How do you grip a protein surface where oily aromatic rings sit among charged side chains and polar loops? A binder has to cover the rings, accommodate the charges and replace the hydrogen bonds that it takes away from water. That is the problem posed by our target, a KOW domain-containing protein, and we approach it with a 93-residue minibinder.

Here is the target: MVGRKITIIASPLLKEWKLKRLIGRDGVIINKIQNQKTKGVWVRLNTPFADELEWFIPVQSVQIISH

And here is the starting binder: NDDEPPEPGVPSLREVRETREAARRELRAVLPVVVALVRRGVSPDDITRYLRENHGITSIEILAYRLPDDGILRVFVPNLSKGLAVSVRLPVN

The two are predicted to dock like this:
């Protein structure tokens, strides 16, 4: 859901994309896009990674931070 | 150190930035085409195939995109030779 706070967790896809440095980073879901190949969400990180705040994160790597 | 990978098989920050800039350069060359396809709701796989077949772009794949409602096209692209995926932002005119 857009606006939800999340932390990025490990998944096989995140590893395949060589993005394990994203693991443990926090952000907010800013868009949910249906994808024929890969389900995921766009996340704006709290702190940039490699000078970029917005990253596409596979659904398996999204952990919702509860209240 | 931006040039030092934290461990084998994990790209350095420099490699991530360079991969993003290379993808941005390629996509910028065909930006009106990509935007038109995105606005028509063409799937990421079909856009990837179109760019390969009609523009000779074979180094990248489009896995996800956002509609450029705010004037910025946002795409997520793995580099097929490196396997590294990056987010790319391209202002549309």
């Amino acid at each position: 859901m857009v606006g939800r706070k999340i932390t990025i967790i490990a998944s096989p896809l995140l590893k395949e994309w060589k993005l394990k440095r994203l693991i443990g980073r926090d952000g907010v879901i800013i868009n949910k896009i249906q994808n024929q190949k890969t389900k995921g969400v766009w996340v704006r990180l709290n702190t940039p990674f490699a000078d970029e705040l917005e990253w596409f994160i596979p659904v398996q790597s999204v952990q919702i931070i509860s209240h | 150190n931006d040039d030092e990978p934290p461990e084998p098989g994990v790209p350095s920050l420099r490699e991530v930035r360079e991969t993003r800039e290379a993808a941005r350069r390629e996509l910028r060359a065909v930006l009106p085409v990509v935007v038109a396809l995105v606005r028509r709701g063409v799937s990421p796989d079909d856009i990837t195939r179109y760019l390969r077949e009609n523009h000779g772009i074979t180094s990248i794949e489009i896995l996800a995109y956002r509609l450029p409602d705010d004037g910025i096209l946002r795409v997520f692209v793995p580099n097929l030779s490196k396997g590294l995926a990056v987010s790319v932002r391209l202002p549309v005119n």

Nobody has measured binding here; every structure and outcome is a computed prediction. In each round, a script makes substitutions in the best design so far, always on the binder.

We begin with glycine 41 to asparagine and proline 44 to valine. The glycine has no lasting contact, while the proline, in the second helix, rests against the target's Asn35. The bottom line on this pair is improved predicted binding, and we keep both. Asn41 only grazes Asn35, but Val44 lies along target Asn35, Gln36 and Lys37, and both it and binder Tyr65 gain backbone hydrogen bonds to Asn35. Replacing proline frees a backbone NH, which may help secure this loop, though we cannot credit either substitution alone.

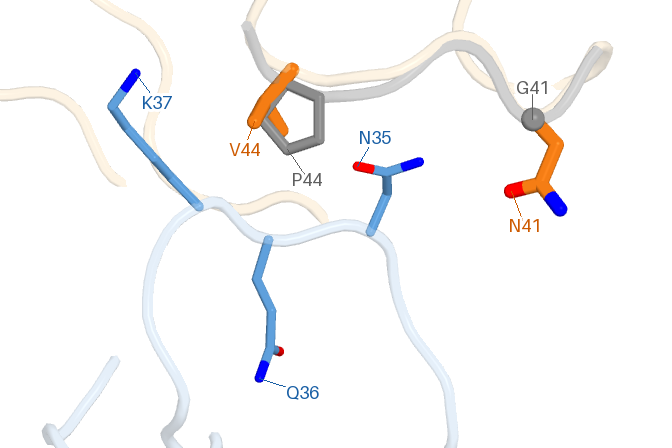
Proline 44 to valine and glycine 41 to asparagine, with old side chains gray, new ones orange, and target Asn35, Gln36 and Lys37 blue. Each close-up shows one of several predicted models, with close polar atoms joined by dashes; the text goes by what most predictions agree on, which may be fewer bonds.

Next come arginine 66 to alanine and arginine 74 to tyrosine, on the first and second strands. Both arginines form salt bridges with target Glu54, and Arg66 also touches target Gln34 and Trp42. Given these substitutions, predicted binding drops, so we discard them. Ala66 scarcely reaches the target, and Tyr74 leans on Trp42 and Glu54. Leaving that glutamate without either positive partner is a plausible cost.

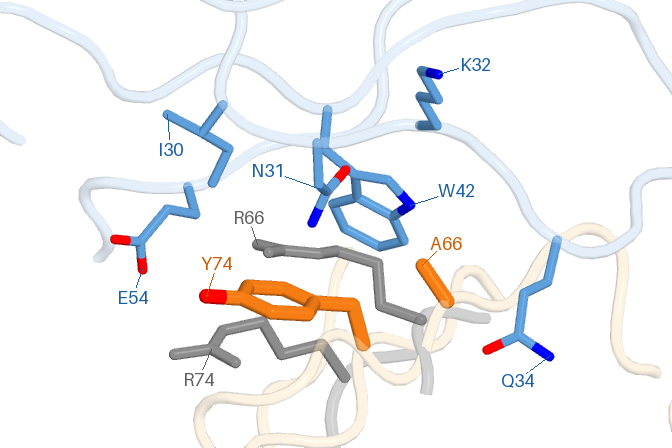
Arginine 66 to alanine and arginine 74 to tyrosine, near target Gln34, Trp42 and Glu54.

Round three changes leucine 63 to glutamate and alanine 64 to isoleucine, on the first strand. The leucine contacts target Trp17 and Lys37, the alanine target Gln36 and Phe56. For this pair, modelled binding is far lower. The binder shifts: Glu63 touches Lys37 and hydrogen-bonds to target Thr38 but loses Trp17, and Ile64 finds no stable partner. A charge may suit the tryptophan poorly, or isoleucine may be too bulky here.

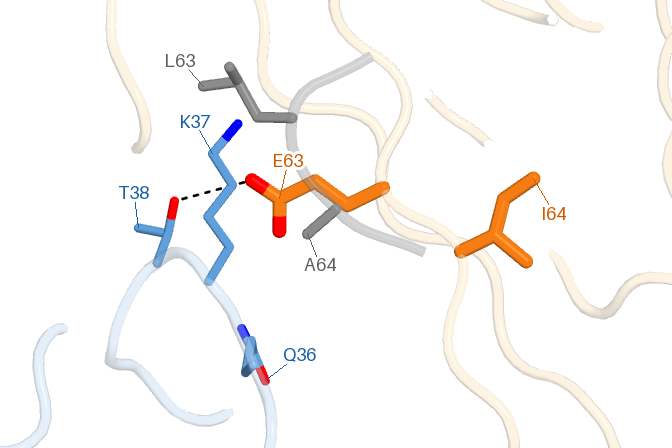
Leucine 63 to glutamate and alanine 64 to isoleucine near target Gln36, Lys37 and Thr38, with the old binder overlaid on the new pose.

Now take glutamate 7 to aspartate and valine 86 to leucine. The glutamate, in the N-terminal loop, pairs with target Lys20; the valine, on the third strand, brushes target Trp55. Predicted binding deteriorates sharply against the best design so far. Yet Asp7 keeps the salt bridge and Leu86 still brushes Trp55, so the contacts do not explain the loss.

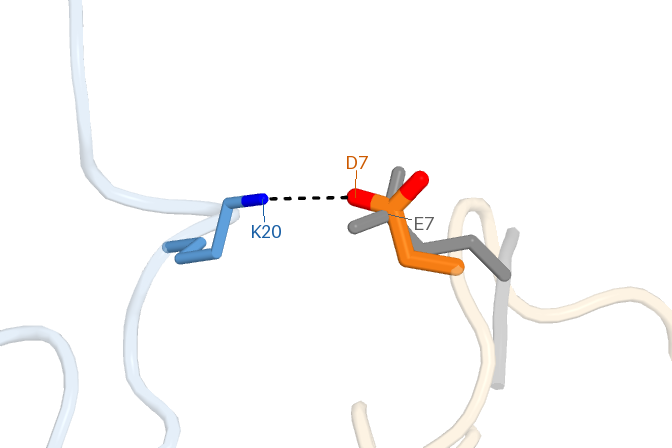
Glutamate 7 to aspartate, beside target Lys20.

Round five brings arginine 20 to isoleucine and proline 78 to lysine. The arginine, in the first helix, hydrogen-bonds to the backbone of target Ala50; the proline, on the second strand, has no regular partner. The bottom line is improved predicted binding, and both substitutions go forward. Ile20 sits against target Trp55, Lys78 pairs with target Glu16, and binder Arg24 gains a salt bridge to target Glu52. Covering a ring and matching nearby charges could both contribute.

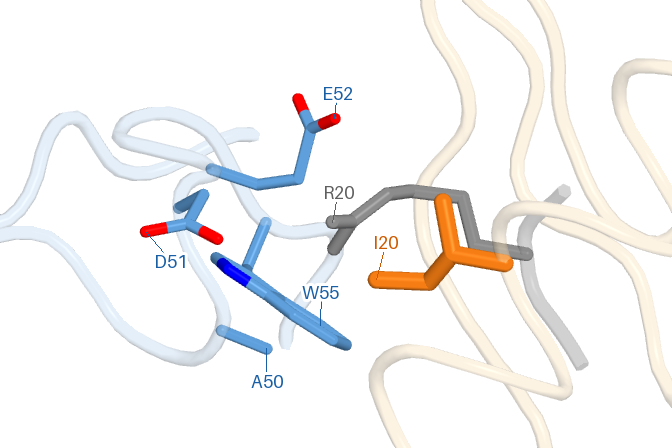
Arginine 20 to isoleucine, with target Ala50, Asp51, Glu52 and Trp55.

On that design we try proline 6 to isoleucine and valine 16 to phenylalanine. The proline meets target Arg21, and the valine, in the first helix, target Phe49 and Ala50. Given these changes, computed binding stays about level, and as with any tie, we keep the earlier design. Phe16 reaches target Leu19, Arg21, Phe49 and Trp55, while Ile6 only skims Arg21. Wider contact need not mean a net gain.

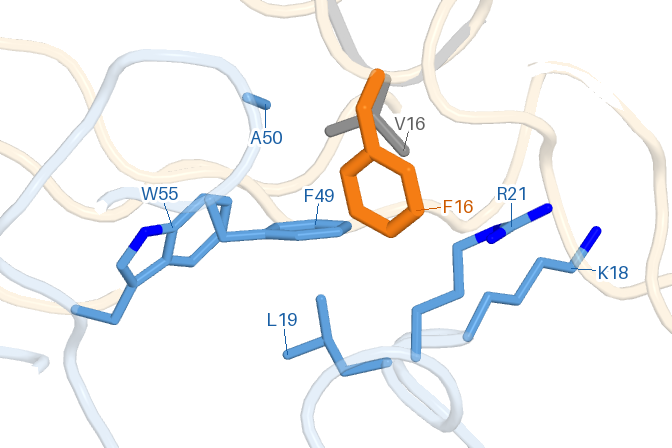
Valine 16 to phenylalanine, among target Leu19, Arg21, Phe49 and Trp55.

What about proline 11 to alanine with phenylalanine 76 to tyrosine? The loop proline touches target Lys18 and Arg21; the phenylalanine, on the second strand, nestles among target Trp17, Leu19, Trp42, Trp55 and Phe56. For these substitutions, predicted binding is lower. Ala11 loses Lys18, and Tyr76 loses Leu19 and Trp55. A hydroxyl may fit badly in this hydrophobic cluster, although the missing proline could also matter.

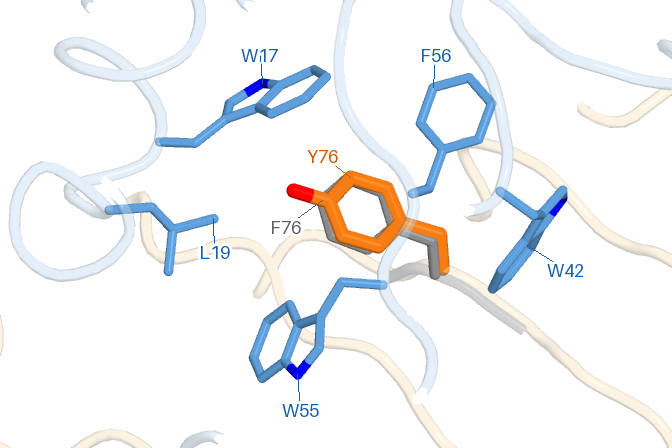
Phenylalanine 76 to tyrosine, among target Trp17, Leu19, Trp42, Trp55 and Phe56.

Round eight makes two loop substitutions, aspartate 2 to glutamate and lysine 82 to arginine. The aspartate engages target Arg21 and Arg25, and the lysine's backbone hydrogen-bonds to target Lys18. Modelled binding holds steady against the best design so far. Arg82 preserves that bond, while Glu2 lets go of the target, suggesting that this end of the tail contributes little.

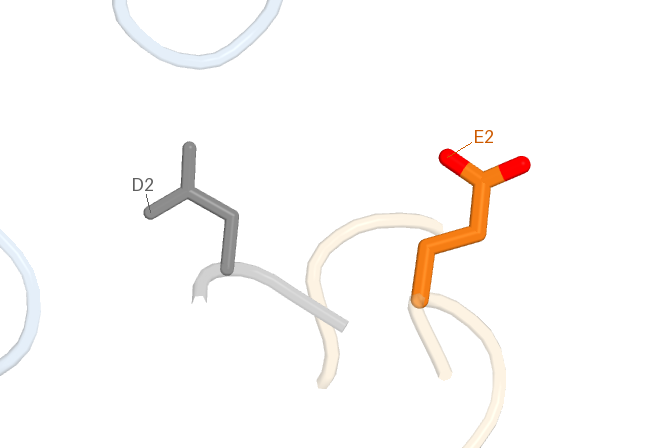
Aspartate 2 to glutamate, with the old binder overlaid on the new pose and no target residue near enough to draw.

Then we have serine 43 to valine and tyrosine 65 to phenylalanine. The loop serine grazes target Asn35, which the tyrosine hydrogen-bonds through both side chain and backbone. The bottom line: predicted binding is essentially unaffected. Val43 still grazes Asn35, and Phe65 retains the packing and the backbone bond, so the hydroxyl looks dispensable.

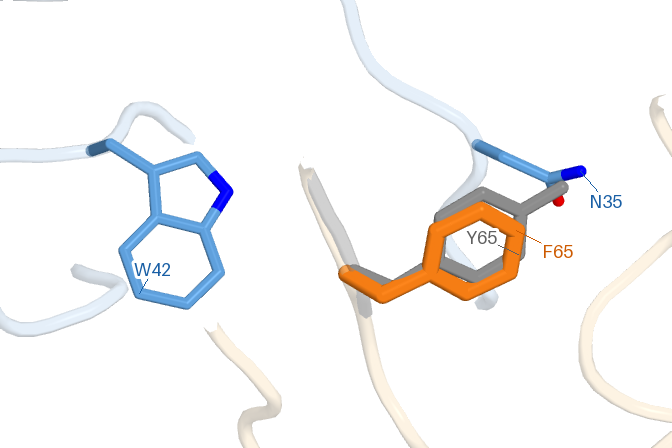
Tyrosine 65 to phenylalanine, beside target Asn35 and Trp42.

Round ten tries serine 43 to asparagine and leucine 67 to threonine, loop positions that lightly touch target Asn35 and Gln34, respectively. Given this pair, expected binding stays level. Asn43 remains in glancing contact and Thr67 has no settled partner, so both positions are probably peripheral.

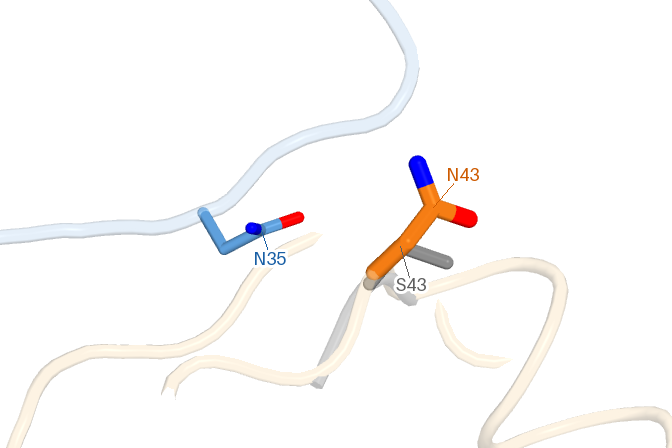
Serine 43 to asparagine, beside target Asn35.

Now consider arginine 66 to glutamate and leucine 84 to tyrosine. The arginine lies against target Trp42 and pairs with Glu54; the leucine, on the third strand, contacts target Lys18. For these changes, computed binding is lower. Tyr84 keeps Lys18, and Glu66 keeps Trp42 and picks up target Asn31 and Gln34, but the salt bridge is gone. Repulsion from Glu54 is a likely contributor.

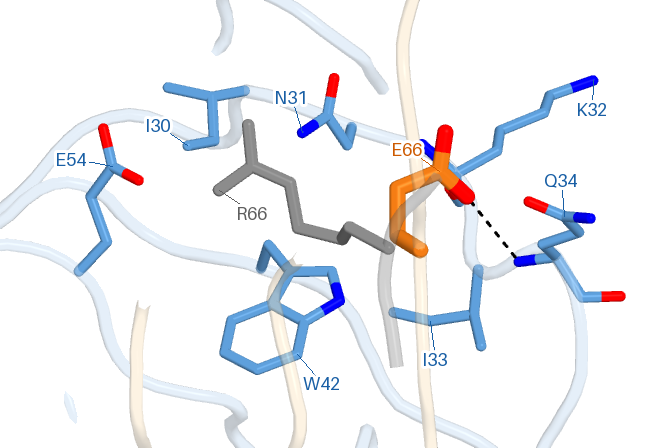
Arginine 66 to glutamate, near target Asn31, Gln34, Trp42 and Glu54.

Round twelve repeats aspartate 2 to glutamate, now with alanine 64 to serine. The aspartate engages target Arg21 and Arg25, and the alanine target Gln36 and Phe56. Predicted binding holds steady. Glu2 again disengages, while Ser64 stays against Phe56 and hydrogen-bonds to target Gln36 and Trp42. Serine seems small enough to fit, though its gains may be offset as binder Val44 loses its hold on target Asn35.

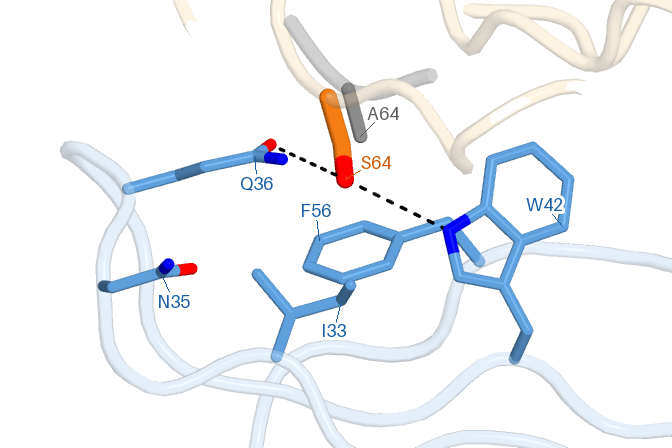
Alanine 64 to serine, among target Asn35, Gln36, Trp42 and Phe56.

Next are serine 12 to threonine and aspartate 45 to serine. The loop serine skims target Arg21; the aspartate, in the second helix, pairs with target Lys37. The bottom line is no real change in modelled binding. Thr12 still skims Arg21, and Ser45 gives up the salt bridge, perhaps cheaply because binder Glu61 also pairs with that lysine.

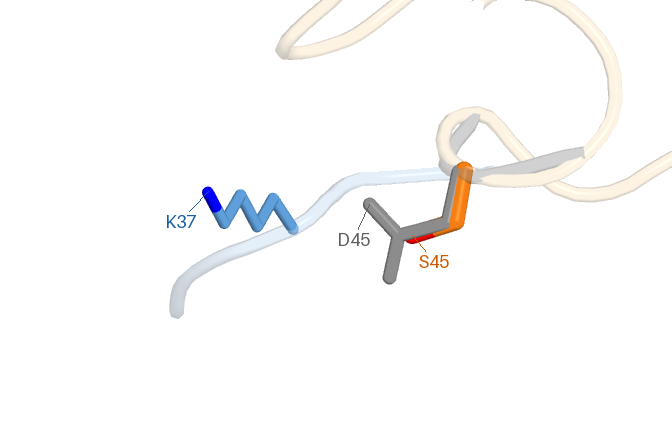
Aspartate 45 to serine, beside target Lys37.

Round fourteen changes leucine 63 to tyrosine and valine 75 to leucine. Leu63 touches target Trp17 and Lys37, bonding to the latter backbone to backbone, while Val75 just reaches target Trp42. Given these substitutions, predicted binding stays level. The new residues preserve all these contacts. Position 63 apparently accepts another large side chain that can cover the tryptophan, something glutamate did not do.

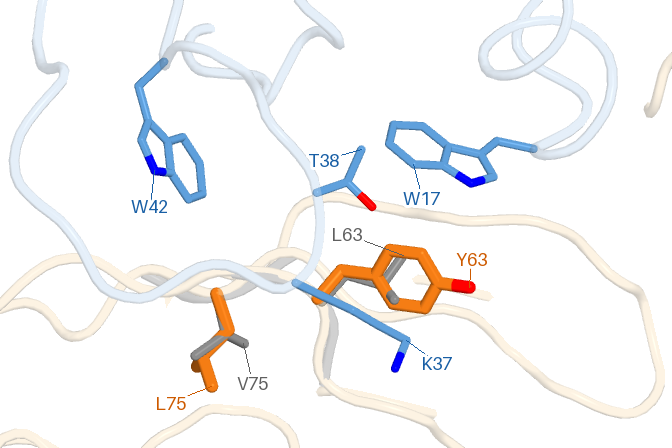
Leucine 63 to tyrosine and valine 75 to leucine, with target Trp17, Lys37, Thr38 and Trp42.

We turn to glutamate 4 to glutamine with arginine 66 to alanine. The glutamate's backbone bonds to target Arg21, and the arginine contacts target Trp42 and Glu54. For this pair, computed binding is steady. Gln4 comes loose, and Ala66 touches Trp42 without a salt bridge. Binder Arg74 is still present this time, which suggests that round two suffered from replacing it, or from losing both arginines together.

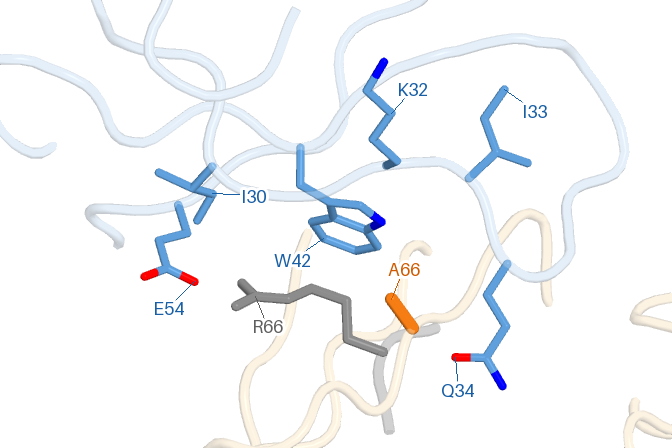
Arginine 66 to alanine, near target Gln34, Trp42 and Glu54.

Round sixteen brings arginine 17 to tyrosine and alanine 85 to valine. The arginine, in the first helix, touches target Ala50 and pairs with Asp51. The alanine, on the third strand, lies against target Trp17, their backbones hydrogen-bonded. Predicted binding deteriorates against the best design so far. Val85 keeps its contacts and Tyr17 touches the same partners, but the bridge to Asp51 disappears, as does that between binder Lys78 and target Glu16. Lost charge pairing or added bulk could be responsible.

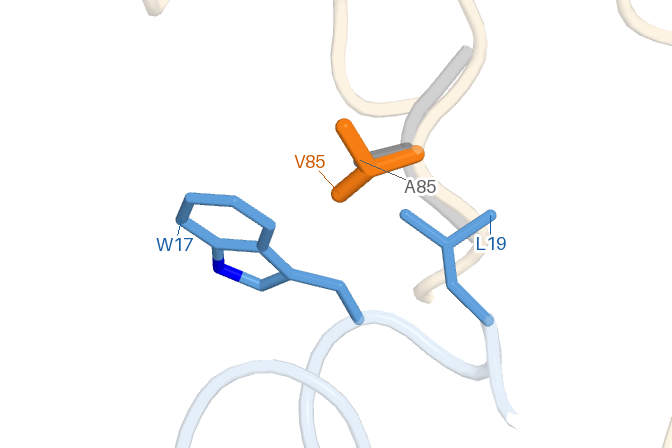
Alanine 85 to valine, beside target Trp17 and Leu19.

Then come valine 42 to glutamine and alanine 85 to isoleucine. The loop valine grazes target Asn35, and the alanine, again, holds target Trp17. The bottom line is much poorer predicted binding. Gln42 still grazes Asn35. Ile85 touches Trp17 but loses the backbone bond, and binder Leu63 loses that tryptophan too. With the valine result, this suggests that branched side chains crowd position 85, although neither is tested alone.

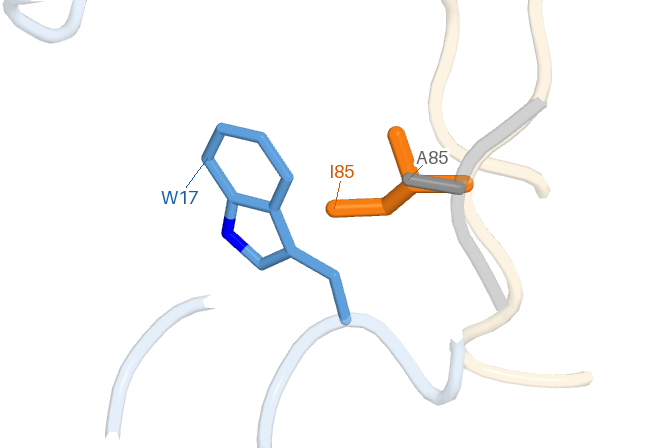
Alanine 85 to isoleucine, beside target Trp17.

Round eighteen tries valine 16 to threonine and arginine 66 to serine. The valine meets target Phe49 and Ala50, the arginine target Trp42 and Glu54. Given these changes, modelled binding stays level. Thr16 retains Ala50 and Ser66 retains Trp42. Once more, a neutral residue at 66 seems acceptable while binder Arg74 remains.

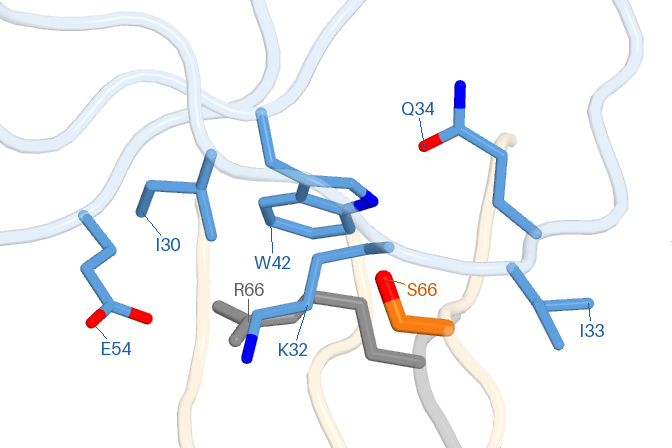
Arginine 66 to serine, near target Gln34, Trp42 and Glu54.

Now take aspartate 2 to arginine and proline 6 to glutamine. Both original residues contact target Arg21, and the aspartate also pairs with target Arg25. For these substitutions, predicted binding is steady. Neither new residue stays in contact, while binder Val10 settles against Arg21. Even a charge reversal is tolerated, probably because the tip of the tail is only loosely attached.

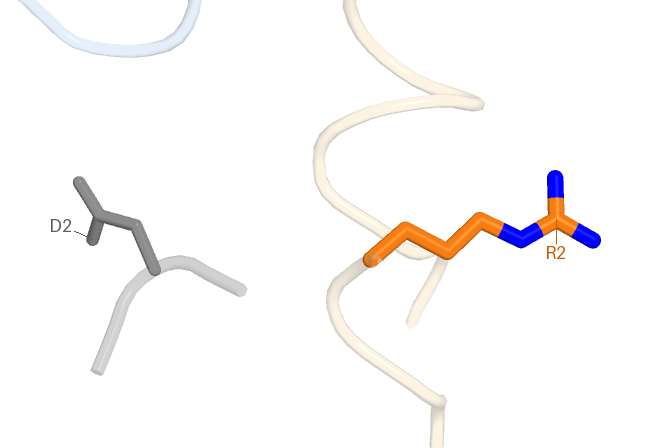
Aspartate 2 to arginine, with the old binder overlaid on the new pose and no target residue near enough to draw.

The best design overall is therefore the one from round five, predicted to bind far better than the start. It carries glycine 41 to asparagine, proline 44 to valine, arginine 20 to isoleucine and proline 78 to lysine.

Here is its sequence: NDDEPPEPGVPSLREVRETIEAARRELRAVLPVVVALVRRNVSVDDITRYLRENHGITSIEILAYRLPDDGILRVFVKNLSKGLAVSVRLPVN

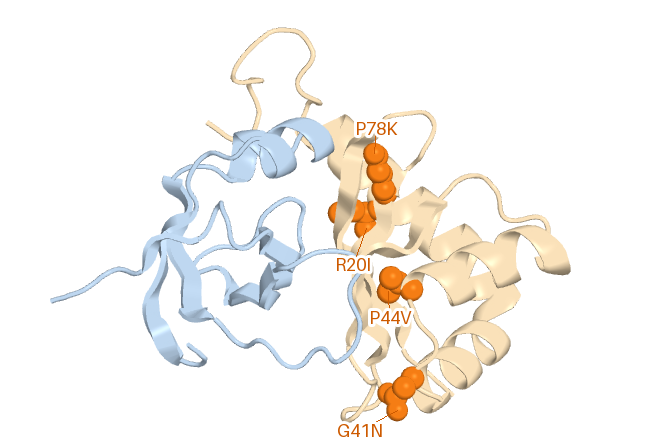
The final complex, with the target pale blue, the binder pale orange and the side chains that differ from the start as orange spheres.

So what does this target want? The predictions favor hydrophobic cover for its rings: binder Phe76 in the aromatic cluster, Ile20 on target Trp55, and leucine or tyrosine at binder position 63 against target Trp17. They favor close backbone contact, with binder Val44 and Tyr65 bonding to target Asn35 and binder Ala85 to target Trp17, and a small residue, alanine or serine, at binder position 64. Around that core, they favor positive partners for the target's acids: binder Arg74 for Glu54, Lys78 for Glu16, Arg17 for Asp51, and Arg24 and Arg89 for Glu52.

The cautions are inferences, since the substitutions come in pairs. On the binder, the predictions argue against branched bulk at 64 or 85, negative charge at 63 or 66, a hydroxyl on the ring at 76, and removing both arginines beside target Glu54. They also disfavor Asp7 together with Leu86, for reasons unknown. The tip of the binder's tail and its positions 43, 45 and 67 appear to leave you much more freedom.